Tuning a nanobody against fluorescence recovery protein

The surface this nanobody covers on the cyanobacterial fluorescence recovery protein is mostly helical, with a short loop alongside. It is rich in charged and polar side chains, with a few hydrophobic ones among them. All the structures and outcomes described here come from computer prediction, and real binding may differ.

Target sequence: MATTQTDGQWSNEERRIAESALKKAYRKETEALIANIRENAANVTQLEDVWQLHDFLSAKRHDIDGKYDDREDFLMFTLSKLIKTGLLDKSDLQGLAADKRAKVTVLTRM

Starting nanobody: DVQLQESGGGLVQAGGSLRLSCAASGSISRFFILGWWRQAPGKEREFVARIYSSGETDLADSVKGRFTISIDSAENTLALQMNRLKPEDTAVYYCFADGLGAYWGQGTQVTVSS

The two are predicted to dock like this:
């Protein structure tokens, strides 16, 4: 049985690999953020410290929500951006088809 | 405002070592991510190394096995130990901190002669 995969399609295995990579990066960042929030909250002494923490958390939530977009249409951009910024390693994508790995590499150069 | 100041850059022969330091004007423990980025002439700024407040680290593939990132809590500094330097490591190295805002240092030049 011959199976022809069209450009840009994600197999079930490829979606699983991408999802796992995204979850890994997400957990590393959010675990560090949670630990950091405990530290900063312990150091709050003035009302201005509270507003500073609020502003930081608001901005960070938007950053995280945009950075880990797992919708299939955006996966290539999401993966390439995370690779470019070091939040993912190229080795985390071992198992994607060679053409997808090549496209991720090209997008990190843009 | 947090101020980051890099030091330790300079000229070194290929195969040599340098240690970069980054001093912060506030407690370094207030940041959930600290790291190093670099920019070579005519290229975009690229990721080098990161350390999370958890102690976990990330290193760019191009520097794995050669560079080590660490925090010196007693000195309140971030460090980058760079060993087995290559001419392609030549760049301005920037300290980066994230937590209560994103902050960049002004950079320190590292030049590796062949």
């Amino acid at each position: 049985m011959a199976t022809t995969q069209t450009d840009g399609q994600w197999s079930n295995e490829e979606r699983r690999i991408a999802e796992s990579a995204l979850k890994k990066a997400y957990r590393k960042e959010t675990e560090a953020l949670i630990a950091n929030i405990r530290e900063n909250a312990a150091n709050v002494t003035q009302l201005e410290d509270v507003w500073q923490l609020h502003d930081f958390l608001s901005a960070k939530r938007h950053d995280i929500d945009g950075k880990y977009d797992d919708r299939e249409d955006f996966l290539m951009f999401t993966l390439s951006k995370l690779i470019k910024t070091g939040l993912l390693d190229k080795s985390d994508l071992q198992g994607l088809a060679a053409d997808k790995r090549a496209k991720v590499t090209v997008l990190t150069r843009m | 405002d947090v101020q980051l100041q890099e030091s330790g850059g300079g000229l070194v022969q290929a195969g040599g070592s340098l240690r970069l330091s980054c001093a912060a004007s506030g407690s370094i423990s207030r940041f959930f991510i600290l790291g190093w980025w670099r920019q070579a002439p005519g290229k975009e700024r690229e990721f080098v190394a990161r350390i999370y407040s958890s102690g976990e680290t990330d290193l760019a593939d191009s520097v794995k096995g050669r560079f080590t990132i660490s925090i010196d809590s007693a000195e309140n500094t971030l460090a980058l130990q760079m060993n087995r330097l290559k001419p392609e490591d030549t760049a301005v190295y920037y300290c980066f901190a994230d937590g209560l805002g994103a902050y960049w240092g002004q950079g320190t030049q590292v030049t590796v002669s062949s």

Residues are numbered sequentially along each chain, without an antibody numbering scheme. In the starting model, the binder's CDR1 loop lies against the target's helix around Ala32 and Asn36, CDR2 sits near Lys28, and CDR3 reaches Phe56 and Lys60. The binder's framework meets the target around Thr85 and Gly86. Each trial makes a change to the binder and is compared with the parent, the best design so far.

1. What does Tyr52Phe do in CDR2? It ranks about level with the parent and is not kept. Tyrosine rests against the target's Lys28 and Ala32, while phenylalanine, lacking the hydroxyl, keeps only Lys28. The binder shifts, giving up contacts with the target's Thr85 and Gly86 but gaining others, including a salt bridge from its Glu44 to the target's Arg109. The gains and losses may roughly cancel.

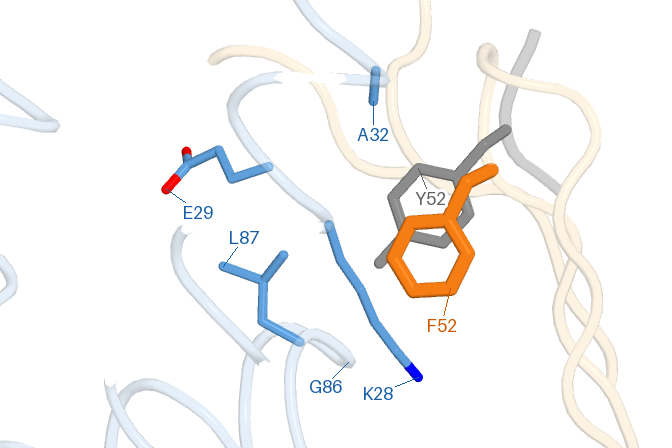
Tyr52Phe near the target's Lys28 and Ala32, with the old side chain in gray, the new one in orange and target residues in blue. In every panel, a dashed line is a polar contact in that particular model; a bond that most other predictions lack is treated as absent in the text.

2. How does Ser29Arg fare in CDR1? This change is expected to hurt. Serine hydrogen-bonds to the target's Glu39, and although arginine could in principle form a salt bridge there, it merely lies against the glutamate. The binder's Leu100 also loses touch with the target's Asn40 and Leu53. An opposite charge nearby seems to be of little use without the geometry to pair with it.

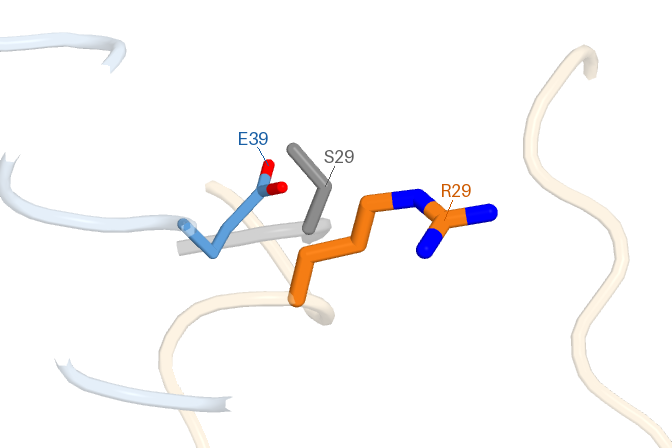
Ser29Arg beside the target's Glu39.

3. What follows from Arg50Met in CDR2? The variant scores far below the parent. Arginine donates a hydrogen bond to the backbone of the target's Thr85 and leans on Leu87. Methionine is also long, but it is uncharged and cannot donate that bond. The variant has no reliable predicted placement on the target, so its contacts cannot tell us which difference matters.

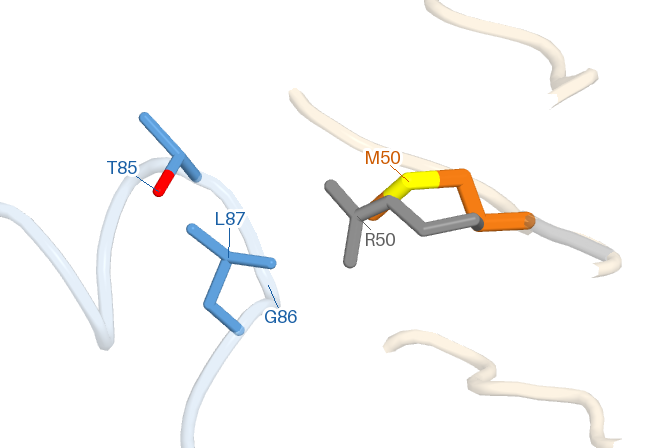
Arg50Met laid onto the parent's pose, with the target's Thr85, Gly86 and Leu87.

4. Where does Gly101Arg, in CDR3, leave the design? It ranks lower. Glycine only grazes the target's Phe56, and arginine finds no stable partner at all. Next door, the binder's Leu100 comes away from the target's Asn40 and Leu53. Despite a few new contacts elsewhere, the long side chain appears to disturb the loop while adding nothing of its own.

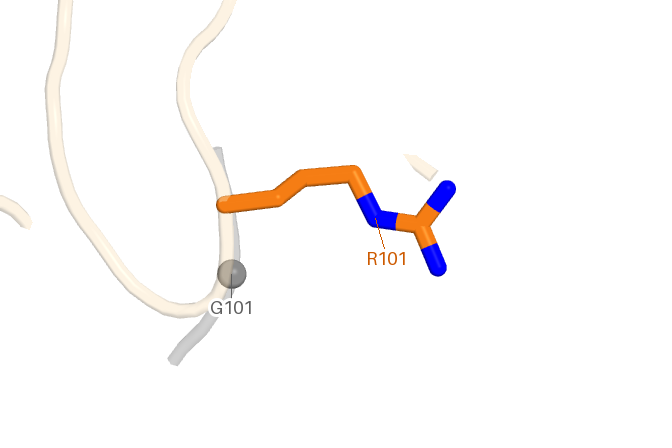
Gly101Arg, with no target residue close enough to be drawn.

5. And what of Gly101Val at the same position? It too is computed to be unfavorable. Valine makes no lasting contact with the target, and the binder moves, separating its Phe32 from the target's Leu33 and breaking the bond from its Arg50 to the target's Thr85. Since two very different side chains both cost something, the loop may rely on glycine's small size or backbone freedom.

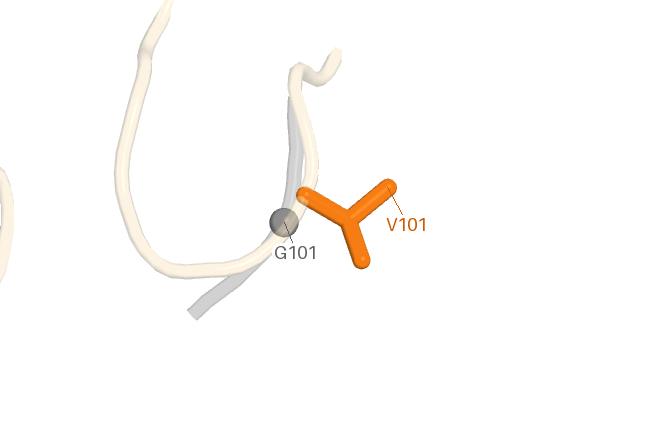
Gly101Val, with the parent laid onto the new pose and no target residue near enough to show.

6. What is the effect of Arg30Leu in CDR1? The design scores below the parent. Arginine hydrogen-bonds to the target's Asn40 and, through a backbone bond, to Asn36, whereas leucine just brushes Asn36. The binder shifts, and its Phe47 and Arg50 lose contacts around the target's Thr85. Leucine may be a poor match for these polar neighbors, though the movement makes the cause hard to isolate.

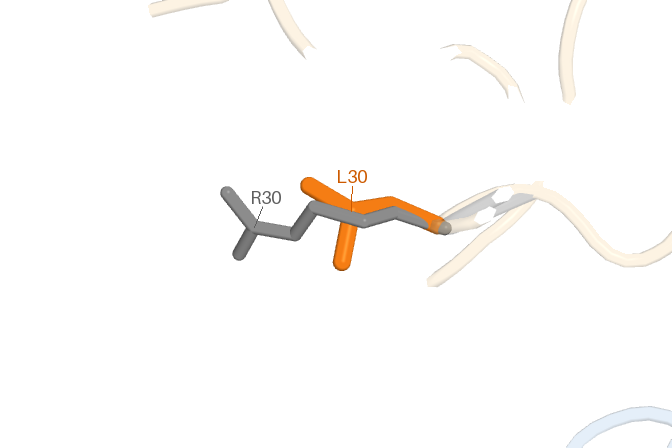
Arg30Leu, with the parent laid onto the new pose and no target residue within drawing range.

7. How does Asp98Tyr play out in CDR3? It ranks far higher and becomes the new parent. Aspartate forms a salt bridge with the target's Lys60. Tyrosine hydrogen-bonds to Lys60, Asp63 and Lys67, and also lies against Leu87. Its longer reach probably suits this mixed patch, since a neutral hydroxyl can both donate and accept hydrogen bonds while the ring offers a surface for packing. The binder settles into a new position, with its Ser29 taking over from Arg30 the backbone bond to the target's Asn36.

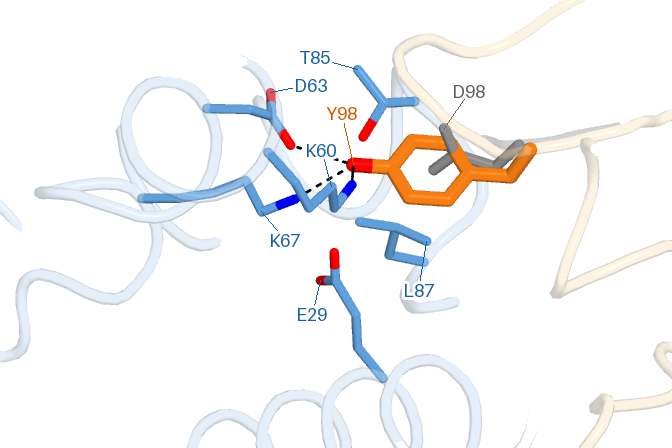
Asp98Tyr, with the parent laid onto the new pose, among the target's Lys60, Asp63, Lys67 and Leu87.

8. With Tyr98 in place, what does Ile33Ala do in CDR1? It is expected to hurt badly. Isoleucine sits against the target's Glu29, and once it is trimmed to alanine, the binder can no longer be placed with confidence. That modest contact hardly explains so large an effect. The branched side chain may also fill space at the interface or support the binder's own loop.

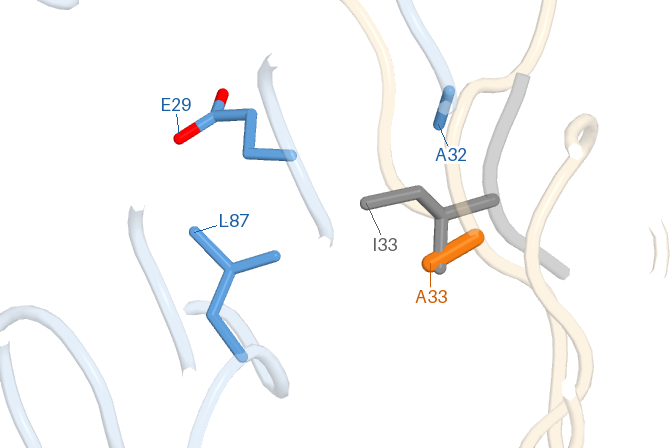
Ile33Ala near the target's Glu29, Ala32 and Leu87.

9. What comes of Asp58Asn in CDR2? This variant ranks far lower. Aspartate makes a salt bridge with the target's Lys28, while asparagine, similar in shape but neutral, scarcely reaches it. The binder's nearby Glu56 also loses its salt bridge to the target's Arg27 and its packing against Lys28. Because the size hardly changes, the negative charge is probably what this basic patch needs.

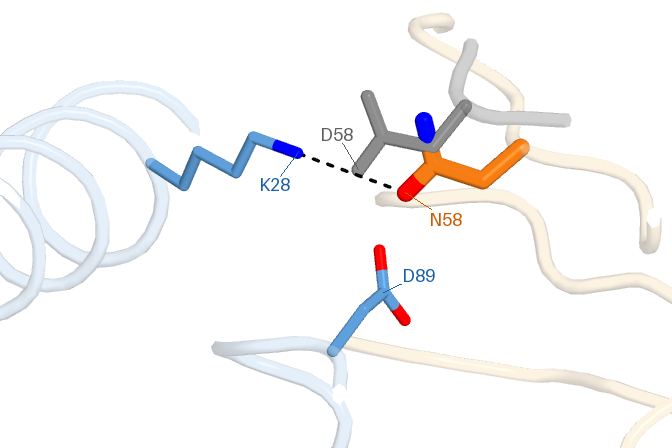
Asp58Asn with the target's Lys28 and Asp89.

10. How does Phe32Leu compare in CDR1? It scores above the parent and is carried forward along with Tyr98. Phenylalanine touches the target's Glu29, Ala32, Leu33, Asn36, Phe56 and Lys60, and leucine keeps all but Glu29 and Phe56. The binder's Tyr98 now gains a hydrogen bond to the target's Glu29 while leaving Leu87, and its Ile33 moves from Glu29 to the target's Gly86 and Leu87. The smaller hydrophobic side chain may fill the site well enough while letting its neighbors fit better.

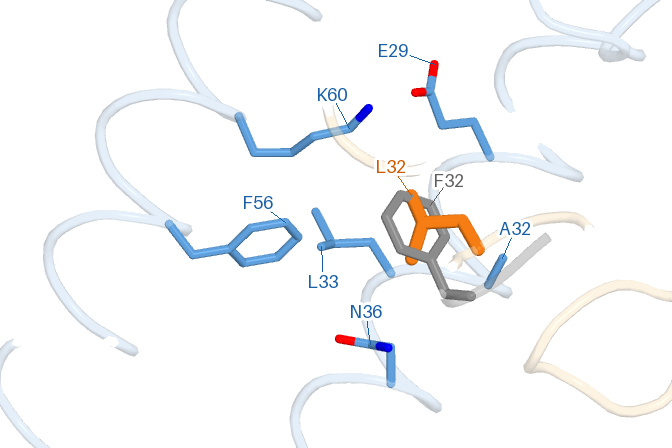
Phe32Leu among the target's Glu29, Ala32, Leu33, Asn36, Phe56 and Lys60.

11. What happens with Gly99Ala in CDR3? The ranking is essentially unchanged, so the parent stays. Both residues make a backbone hydrogen bond to the target's Lys60. That bond needs no particular side chain, and there seems to be room for a methyl group, though nothing is gained by it.

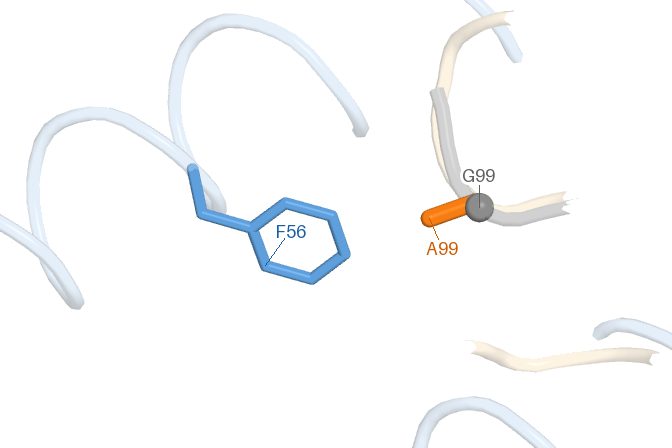
Gly99Ala beside the target's Phe56.

12. What does Arg30Ser bring to CDR1? It is computed to be about neutral and is not adopted. In this parent, arginine only skims the target's Asn36, and serine does the same. Arginine had hydrogen bonds to lose in trial 6, so a position's importance may depend on the current pose. The two trials also differ in the replacement, however, with polar serine here and hydrophobic leucine there.

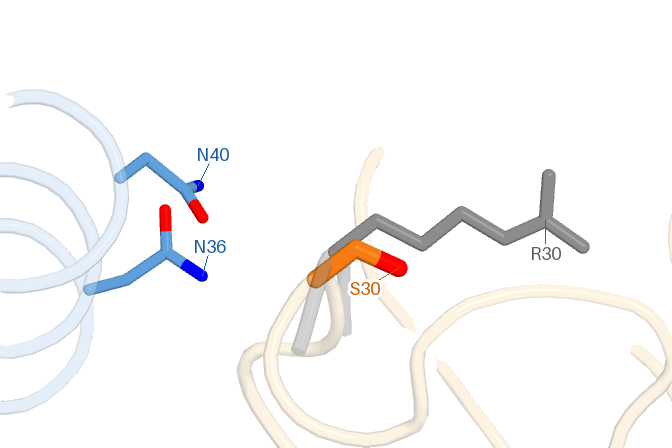
Arg30Ser near the target's Asn36 and Asn40.

13. How does Arg50Met fare in the parent that carries Leu32 and Tyr98? It is computed to be strongly unfavorable. Arginine now hydrogen-bonds to the backbone of the target's Gly86, and with methionine the prediction again settles on no dependable arrangement. The penalty therefore holds in two different parents, although neither result separates the loss of arginine from the arrival of methionine.

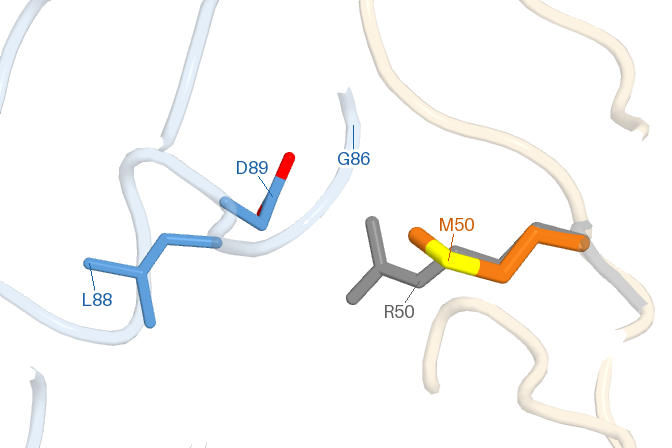
Arg50Met laid onto the parent's pose, with the target's Gly86, Leu88 and Asp89.

14. What is the result of Ser54Asn in CDR2? It scores about the same as the parent, which is retained. Serine rests on the target's Glu31, while asparagine makes only glancing contact with Glu31, Ala32 and Ala35. Either small polar side chain seems acceptable here.

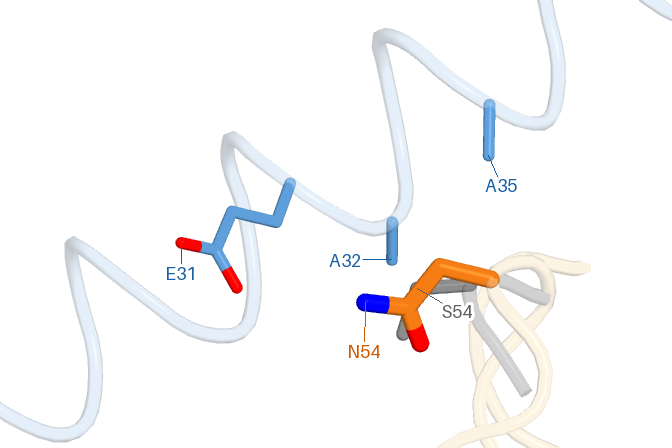
Ser54Asn alongside the target's Glu31, Ala32 and Ala35.

15. Back in CDR1, what does Leu32Lys do? It falls far below the parent in score. Leucine nestles among the target's Ala32, Leu33, Asn36 and Lys60. Lysine keeps Ala32 and Asn36 but leaves the other two, touching Ala35 and forming a salt bridge with Glu39. The binder shifts, its Ile33 leaves the target's Gly86 and Leu87, and its Arg50 ends up near the like-charged Lys24 of the target. Even with new salt bridges, a charged side chain appears to be a poor substitute for hydrophobic packing here.

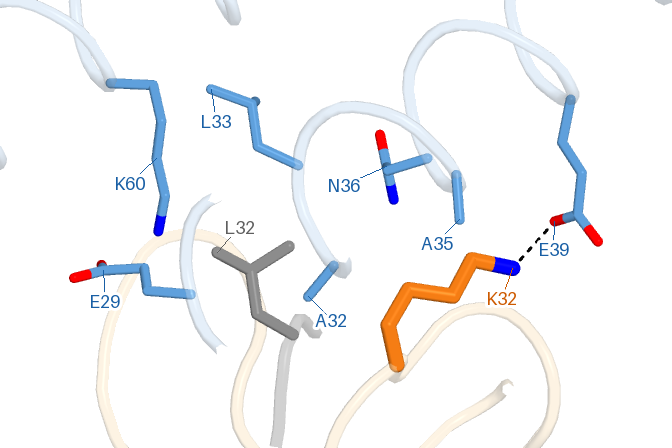
Leu32Lys with the target's Ala32, Leu33, Ala35, Asn36, Glu39 and Lys60.

16. How does Tyr98Thr turn out in CDR3? It ranks lower. In this parent, tyrosine hydrogen-bonds to the target's Glu29, Lys60, Asp63 and Lys67 and lies against Thr85. Threonine retains just a faint contact with Thr85, and the binder's Ile33 slips off the target's Gly86. Threonine has a hydroxyl too, but it is probably too short to carry it to those partners.

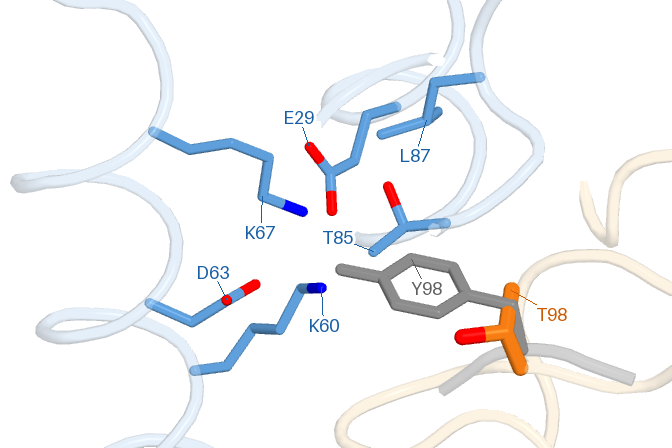
Tyr98Thr with the target's Glu29, Lys60, Asp63, Lys67 and Thr85.

17. What does Arg50Ser do in CDR2? It is expected to make little difference, and the parent stands. Arginine's hydrogen bond to the backbone of the target's Gly86 disappears, and serine makes no consistent contact in its place. That bond is therefore dispensable in this parent, and its loss alone cannot explain the methionine result. A bulky nonpolar side chain may be what this position tolerates poorly, though the contacts do not show why.

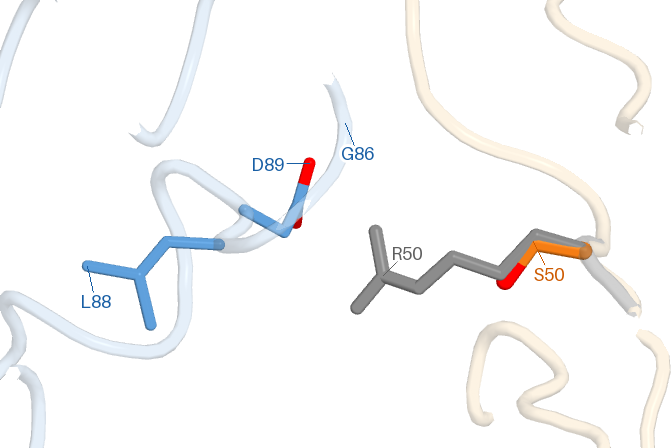
Arg50Ser near the target's Gly86, Leu88 and Asp89.

The best design overall is Phe32Leu + Asp98Tyr. It ranks far higher than the starting nanobody, and its interface is predicted with confidence.

Final sequence: DVQLQESGGGLVQAGGSLRLSCAASGSISRFLILGWWRQAPGKEREFVARIYSSGETDLADSVKGRFTISIDSAENTLALQMNRLKPEDTAVYYCFAYGLGAYWGQGTQVTVSS

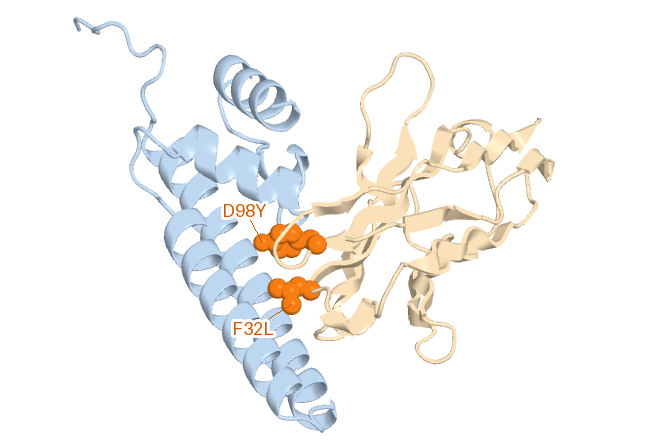
The final complex, with the target in pale blue, the binder in pale orange and the changed side chains, Leu32 and Tyr98, as orange spheres.

So what does this target want from a binder? At binder position 98, the predictions favor tyrosine, long enough to bring a neutral hydrogen-bonding tip to the target's Glu29, Lys60, Asp63 and Lys67. At position 32 they favor a hydrophobic side chain against the target's Ala32 and Leu33, with leucine ahead of phenylalanine. They also favor keeping isoleucine's bulk at 33, a negative charge at 58 opposite the target's Lys28, and glycine at 101.

There is more latitude elsewhere, with near-neutral predictions for the binder's Ser30, Ser50, Phe52, Asn54 and Ala99, each tested alone in the parent of its trial. The predictions argue most strongly against lysine at 32, alanine at 33, methionine at 50 and asparagine at 58, and also against arginine at 29, leucine at 30 and threonine at 98. Although this surface is highly charged, none of the trials that introduce a positive charge ranks higher, and the modelled gains come from neutral side chains of suitable size and reach.